Student: How does a binder cover exposed hydrophobic side chains while also satisfying the backbone of an open strand edge? That is the problem posed by this UspA domain-containing protein from Betaproteobacteria.

The target is: MFKHLLVPVDGTELSEKAAQTAIDLAAKLGAALTAFVAEPMPPLPNMGSSPAVYKRDADAHMARTEQHARQVLARIGERAAEVGVKYQGKFLRTDAIDQAIVDAAKEFDCDLIVMATHGRGVFGELLFGSHTKNVLSRCKVPVLVLH

The starting minibinder is: RLNVPYAEGDTIYPYFYDEDTDKVVVLQFDVEDDDLKVKDVREISYEEALEELEEKGVEIVENGGNLAKVKVGNQYVFLVSDEDDQ

This is the structural model for those sequences.
């Protein structure tokens, strides 16, 4: 039986649905659950932006995305607690999302990764090909991919 | 090993081989509207899993494939295993 599930979430509705499925699965398995949010670094400045305007906008963006990520992780934790699933939520700002997933699975001894294909329609094939393949080539654990 | 998605009607059954126990974990998801519902989890022997999949007419590929896909309605389930070719 699986003992510890890792669910990467990216703040999209599809990733939250995948997290809910992972909670329900962990409850049936008697497994623990780690939810993991990785947000990228802010985008590069646009041509013509002043340094001060860019910094203010980047700081506001980072604060907003981190606050949203922590709300997502807290909401998942409330759902996990309702069904008695042992839970932790982790947030990391990184451009190396695939490596962060691999490192988290190893650090927490996760034995199943549950992840959504990205729900942005046009990105499904690209994101599936880049993130999932990289996780597969670097992780020794099975990956259950939901859409 | 044995990482196989199987679908029958509105139900999806991923099979996962667990090297540590030499057993197979079988999950059951029902597709209801636009949602996956976890209905059951069970653990069976490797031989029992092979018999179930053969009875259902599922071809078992123990090497080669890294990705197996099953679609029911608008839901996709992908099972991914890193089959080392060494």
């Amino acid at each position: 039986m699986f003992k510890h599930l890792l669910v990467p979430v990216d703040g999209t509705e599809l990733s939250e649905k995948a997290a809910q499925t992972a909670i329900d699965l962990a409850a049936k398995l008697g497994a623990a659950l780690t939810a993991f949010v990785a947000e990228p670094m802010p985008p590069l400045p646009n041509m013509g932006s002043s340094p001060a305007v860019y910094k203010r906008d980047a700081d506001a963006h980072m604060a907003r995305t981190e606050q949203h990520a922590r709300q997502v992780l807290a909401r998942i934790g409330e759902r996990a607690a309702e069904v008695g699933v042992k839970y932790q939520g982790k947030f990391l700002r990184t451009d190396a999302i695939d490596q962060a997933i691999v490192d988290a699975a190893k650090e927490f001894d996760c034995d199943l990764i549950v992840m959504a294909t990205h729900g942005r329609g046009v990105f499904g094939e690209l994101l599936f090909g880049s993130h999932t393949k990289n996780v597969l080539s670097r992780c020794k654990v099975p990956v259950l991919v939901l859409h | 090993r044995l990482n196989v998605p199987y679908a029958e009607g509105d139900t999806i059954y991923p099979y996962f081989y667990d090297e540590d126990t030499d057993k197979v974990v079988v999950l059951q998801f029902d597709v209801e509207d636009d949602d996956l519902k976890v209905k059951d989890v069970r653990e069976i022997s490797y031989e029992e899993a092979l018999e179930e999949l053969e009875e259902k007419g599922v071809e078992i590929v123990e090497n080669g494939g890294n990705l197996a896909k099953v679609k029911v309605g608008n839901q996709y389930v992908f099972l991914v295993s890193d089959e080392d070719d060494q």

Tutor: The starting design lays its strands over the hydrophobic patch and pairs one with the target's last strand. All structures and outcomes here come from computation, not measurement.

Student: The binder's Val25 rests on target Met1 and Phe2, Arg42 grazes Met1, and Asp82 has no steady partner. Would V25A+R42L+D82E change binding from the start, our first running best?

Tutor: Yes, predicted binding is much weaker, and no reliable pose emerges. Shrinking Val25 may remove useful packing, but the substitutions cannot be separated.

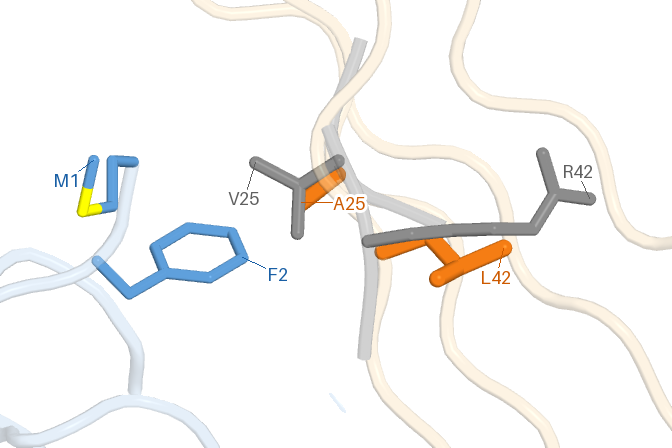
V25A and R42L near target Met1 and Phe2, with old side chains gray, new ones orange and target residues blue. Only one of the repeated predictions is pictured each time, with dashes for its possible hydrogen bonds; the discussion ignores those that don't recur across predictions.

Student: The binder's Phe16 contacts target Phe2, Leu112, Pro142 and Leu144. What does F16Y do to the interaction?

Tutor: It loosens the predicted interaction and leaves the pose uncertain. The added hydroxyl probably suits this nonpolar pocket poorly.

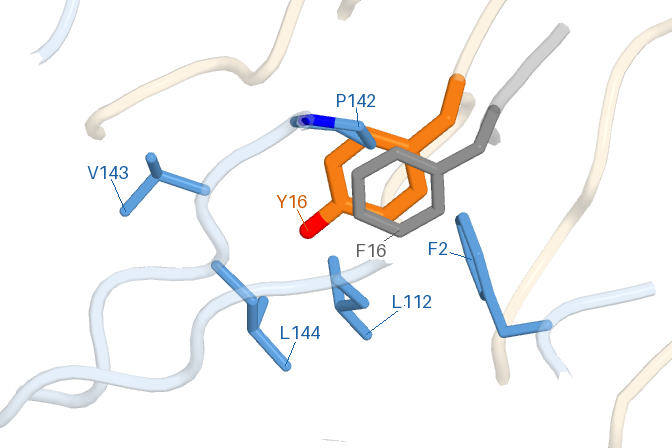
F16Y with target Phe2, Leu112, Pro142 and Leu144.

Student: The binder's Val80 sits against target Leu136 and Val143. Could V80I give a tighter hold?

Tutor: No, the modelled hold is looser. The binder shifts, Ile80 finds no lasting contact, and its Tyr76 loses backbone pairing with target His147. Perhaps the longer branched shape fits awkwardly.

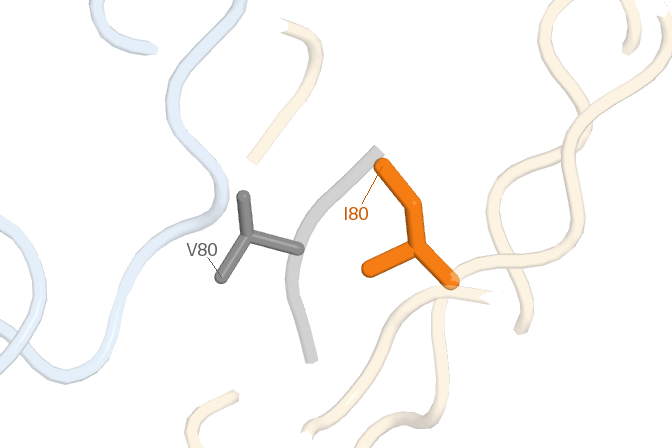
V80I, with the earlier binder overlaid on the variant's pose.

Student: The binder's Phe78 touches target Phe128 and pairs with Val145, Asp35 brushes Lys17, and Asp82 is free. Does D35E+F78Y+D82P enhance affinity?

Tutor: No, predicted affinity is diminished. The pose moves, Tyr78 disengages, and the binder's Leu2 pairs with target Val143 and Val145. No single substitution can be blamed.

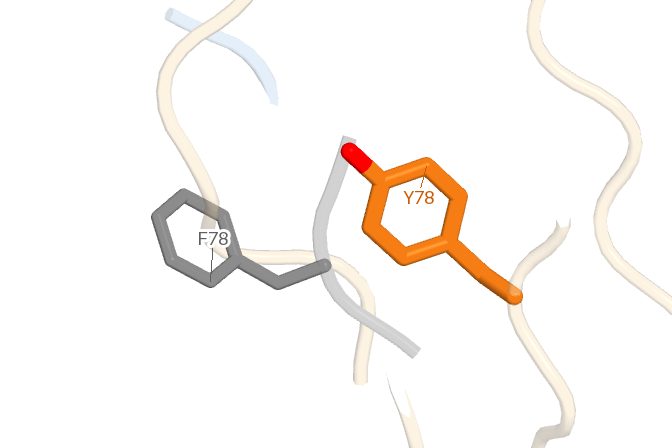
F78Y, with the earlier binder overlaid on the variant's pose.

Student: Back at the binder's Val80, against target Leu136 and Val143, does V80W make a weaker binder?

Tutor: No, a stronger one is predicted, and it becomes the running best. Trp80 keeps those partners, reaches target Lys133 and Ser137, and forms a backbone hydrogen bond with Val143. Its flat ring plausibly spans helix and strand as neither valine nor isoleucine can.

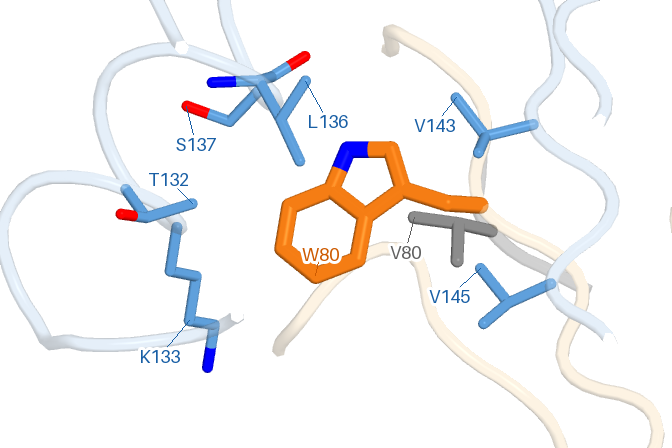
V80W with target Lys133, Leu136, Ser137 and Val143.

Student: The binder's Phe16 occupies the pocket by target Phe2, Tyr76 pairs with His147, and Asn74 skims His147. Would F16L+N74K+Y76T bind any differently?

Tutor: Yes, more strongly in the prediction, so all three carry forward. Leu16 touches target Phe2 and Leu112, Thr76 preserves the pairing, and Lys74 stays peripheral. The binder's Asp18 gains a hydrogen bond to target Met1's backbone, though its Asp20 nears the like-charged target Asp111. The credit cannot be divided.

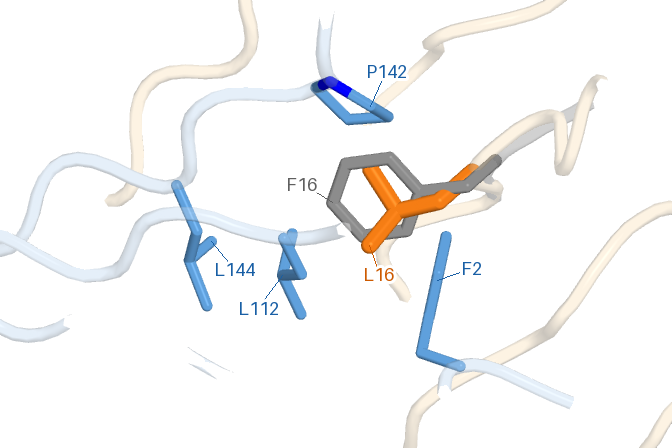
F16L with target Phe2, Leu112, Pro142 and Leu144.

Student: The binder's Val25 still covers target Met1 and Phe2. What does V25T do?

Tutor: Nothing notable; the predicted interaction holds, and valine stays. Thr25 keeps Phe2 while the binder's Val41 picks up Met1. Threonine's similar shape probably suffices.

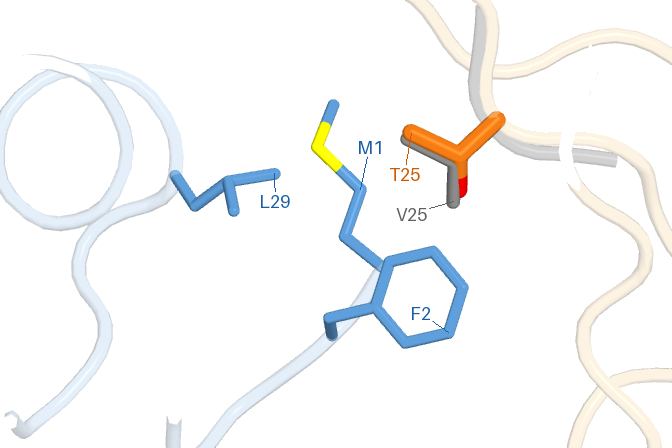
V25T with target Met1, Phe2 and Leu29.

Student: The binder's Asp82 now just brushes target Lys140. Could D82P alone tighten the hold?

Tutor: Yes, the computed hold is tighter, making this the running best. Pro82 nestles against target Lys140, Val141 and Pro142. Its ring likely complements that loop while stiffening the binder's own.

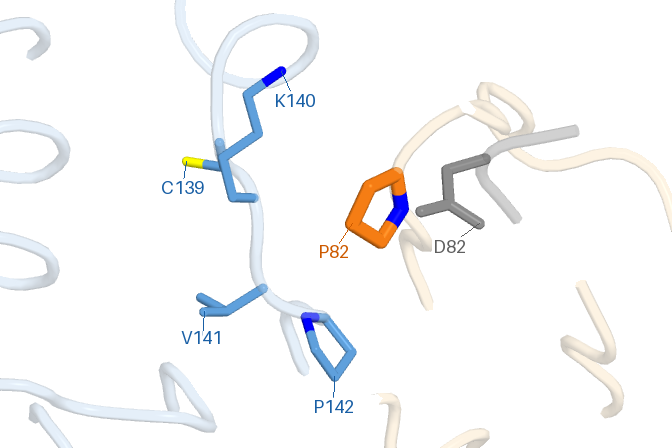
D82P with target Lys140, Val141 and Pro142.

Student: The binder's Leu79 only grazes target Val143 and Leu144. Does L79A enhance affinity?

Tutor: No, expected affinity drops. Ala79 merely brushes Val143, and the binder's Pro82 loses target Pro142. Leucine may brace the pairing strand despite touching little itself.

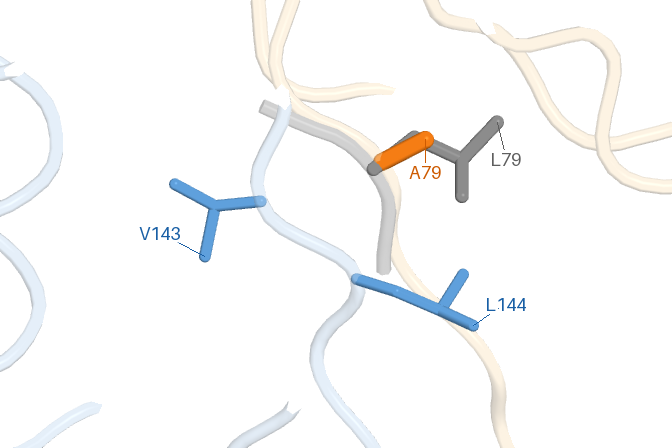
L79A with target Val143 and Leu144.

Student: The binder's Leu27 meets target Leu25, Gln75 skims His147, and Phe78 pairs with Val145. Does L27F+Q75V+F78Y weaken binding?

Tutor: No, predicted binding is essentially unchanged, and none is kept. Phe27 adds target Phe2, Leu112 and Leu144, Val75 stays marginal, and Tyr78 keeps the pairing. The binder's Leu36 loses target Leu146, so gains and losses may cancel.

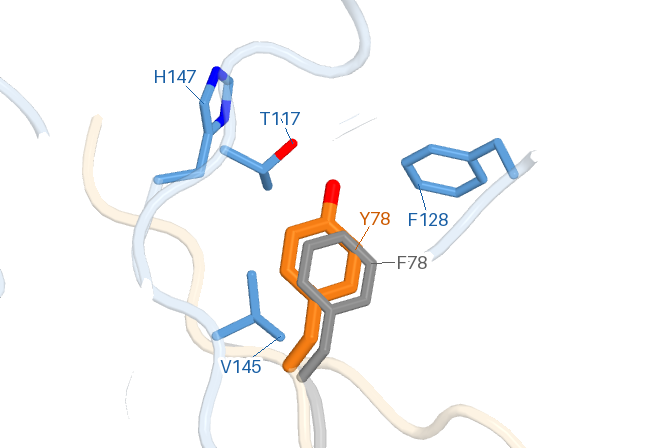
F78Y with target Phe128, Val145 and His147.

Student: The binder's Pro82 lies on target Lys140, Val141 and Pro142. Would P82S bind differently?

Tutor: Yes, more weakly in the model. Ser82 hydrogen-bonds to the backbone of target Ser137 and Cys139, which apparently does not repay the lost packing.

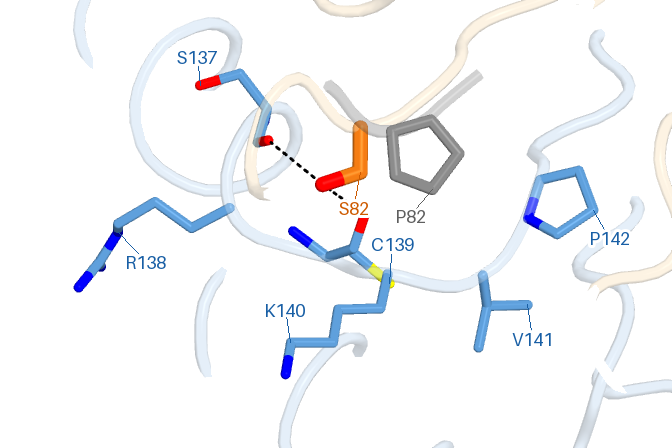
P82S with target Ser137, Cys139 and Lys140 through Pro142.

Student: What does P82L do to proline's grip on that same target loop?

Tutor: It loosens the predicted interaction. Leu82 retains only target Lys140, suggesting that shape or rigidity matters beyond hydrophobicity.

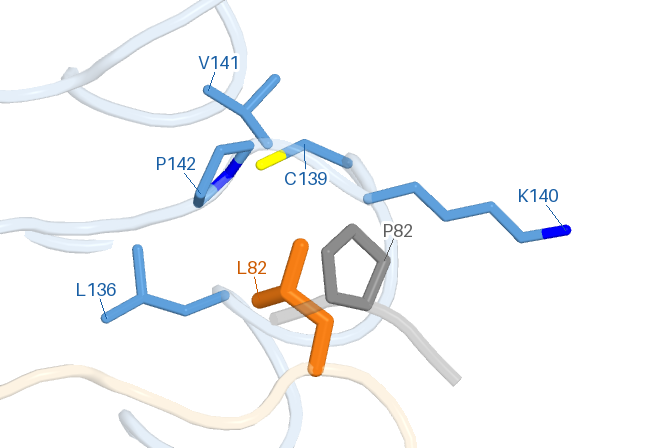
P82L with target Lys140, Val141 and Pro142.

Student: The binder's Leu27 touches target Leu25, while Val26 and Leu67 have no steady partners. Could V26I+L27F+L67P tighten the hold?

Tutor: No, a far looser hold is predicted. Phe27 adds target Leu144, but the binder's Pro82 loses target Val141 and Pro142. Proline, lacking an amide hydrogen, may disrupt the strand containing position 67, though that substitution is not isolated.

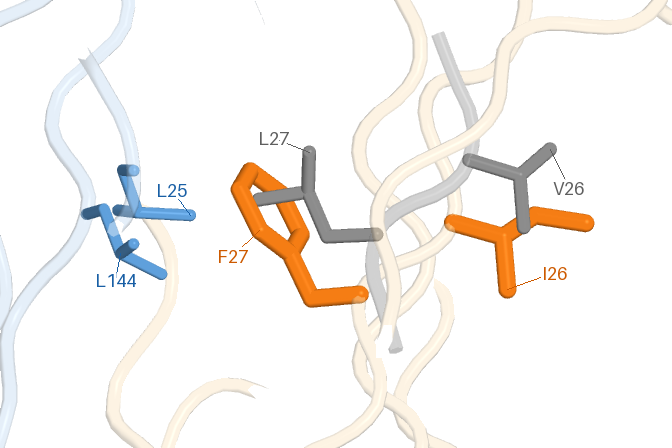
L27F and V26I with target Leu25 and Leu144.

Student: The binder's Phe78 pairs with and leans on target Val145. Does F78M enhance affinity?

Tutor: No, computed affinity is comparable, so phenylalanine remains. Met78 preserves both interactions, suggesting that a ring is optional here.

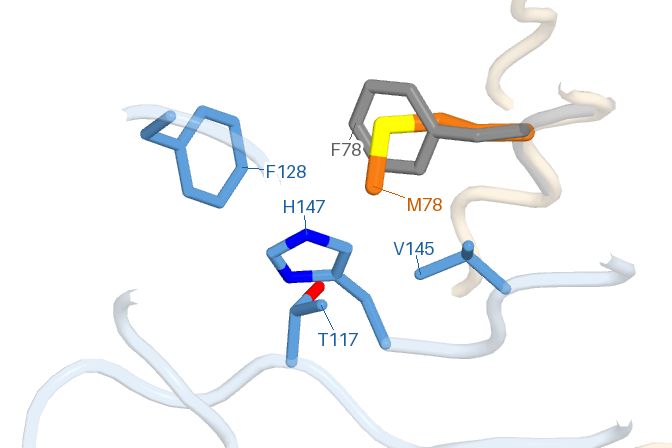
F78M with target Phe128, Val145 and His147.

Student: The binder's Val4 has no steady target contact, Glu19 brushes target Lys140, and Leu27 meets Leu25. Does V4A+E19K+L27F weaken binding?

Tutor: Yes, predicted binding is far weaker. Phe27 adds target Phe2 and Lys19 disengages, which hardly explains so large a loss. Ala4 might undermine the binder's fold, or target Lys140 might repel Lys19.

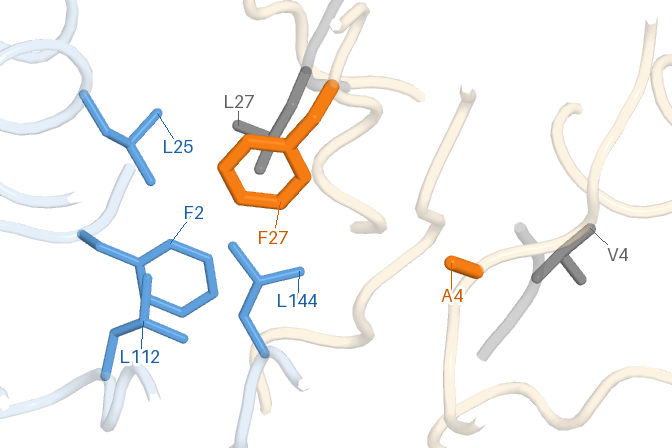
L27F and V4A with target Phe2, Leu25, Leu112 and Leu144.

Student: Glu54, on the binder's helix, has no steady target contact. Would E54R change binding?

Tutor: No, predicted binding is essentially the same, and glutamate stays. Arg54 also finds no partner, so the charge reversal probably goes unfelt.

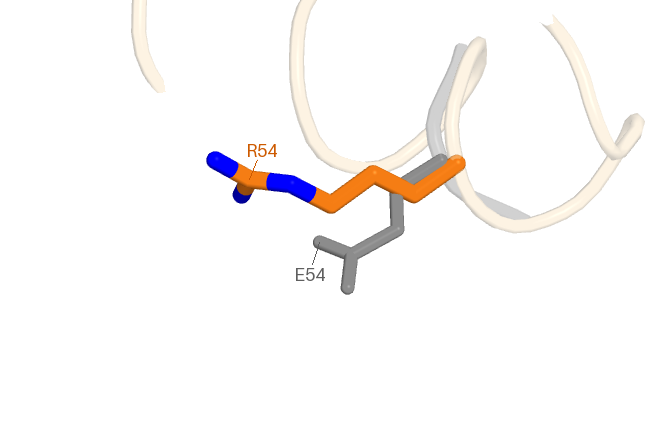
E54R, with no target residue close enough to be drawn.

Student: The binder's Pro82 still covers target Lys140 through Pro142. What does P82E do?

Tutor: It loosens the modelled interaction. Glu82 touches only Lys140, without a salt bridge. As with serine and leucine, losing the ring's fit seems costly.

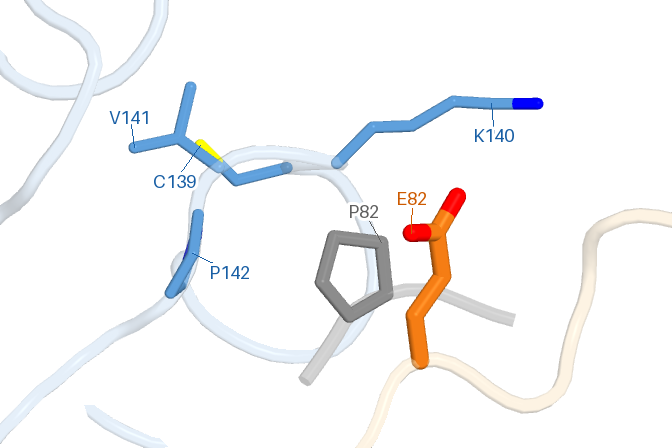
P82E with target Lys140, Val141 and Pro142.

Student: Which design is best overall?

Tutor: The one carrying F16L+N74K+Y76T+V80W+D82P, with a confident modelled interface and far stronger predicted binding than the start.

Its sequence is: RLNVPYAEGDTIYPYLYDEDTDKVVVLQFDVEDDDLKVKDVREISYEEALEELEEKGVEIVENGGNLAKVKVGKQTVFLWSPEDDQ

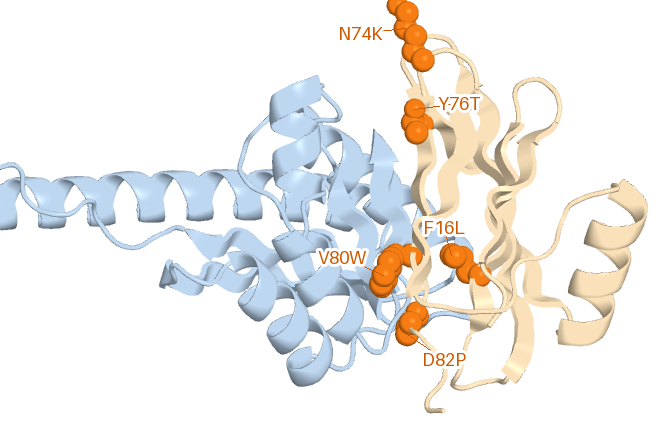
The final complex, with target pale blue, binder pale orange and side chains that differ from the start as orange spheres.

Student: So what does this target want from a binder?

Tutor: The predictions favor backbone pairing from binder positions 76, 78 and 80 to target His147, Val145 and Val143. The clearest side-chain preferences are tryptophan at 80 against the target's helix, proline at 82 against its loop, and leucine over alanine at 79. Position 78 accepts phenylalanine or methionine.

Binder Leu16, Val25, Leu27, Phe29, Leu36, Val38 and Val41 provide nonpolar cover for the patch around target Phe2, Leu25, Leu144 and Leu146, with threonine tolerated at 25. At the rim, binder Asp18 and Glu43 bond to target Met1's backbone and Asp35 forms a salt bridge with Lys17, though none is tested alone.

The predictions disfavor tyrosine at 16, isoleucine at 80, and serine, leucine or glutamate in place of proline at 82. They also suggest caution with changes that could disturb the binder's own strands, even away from the target.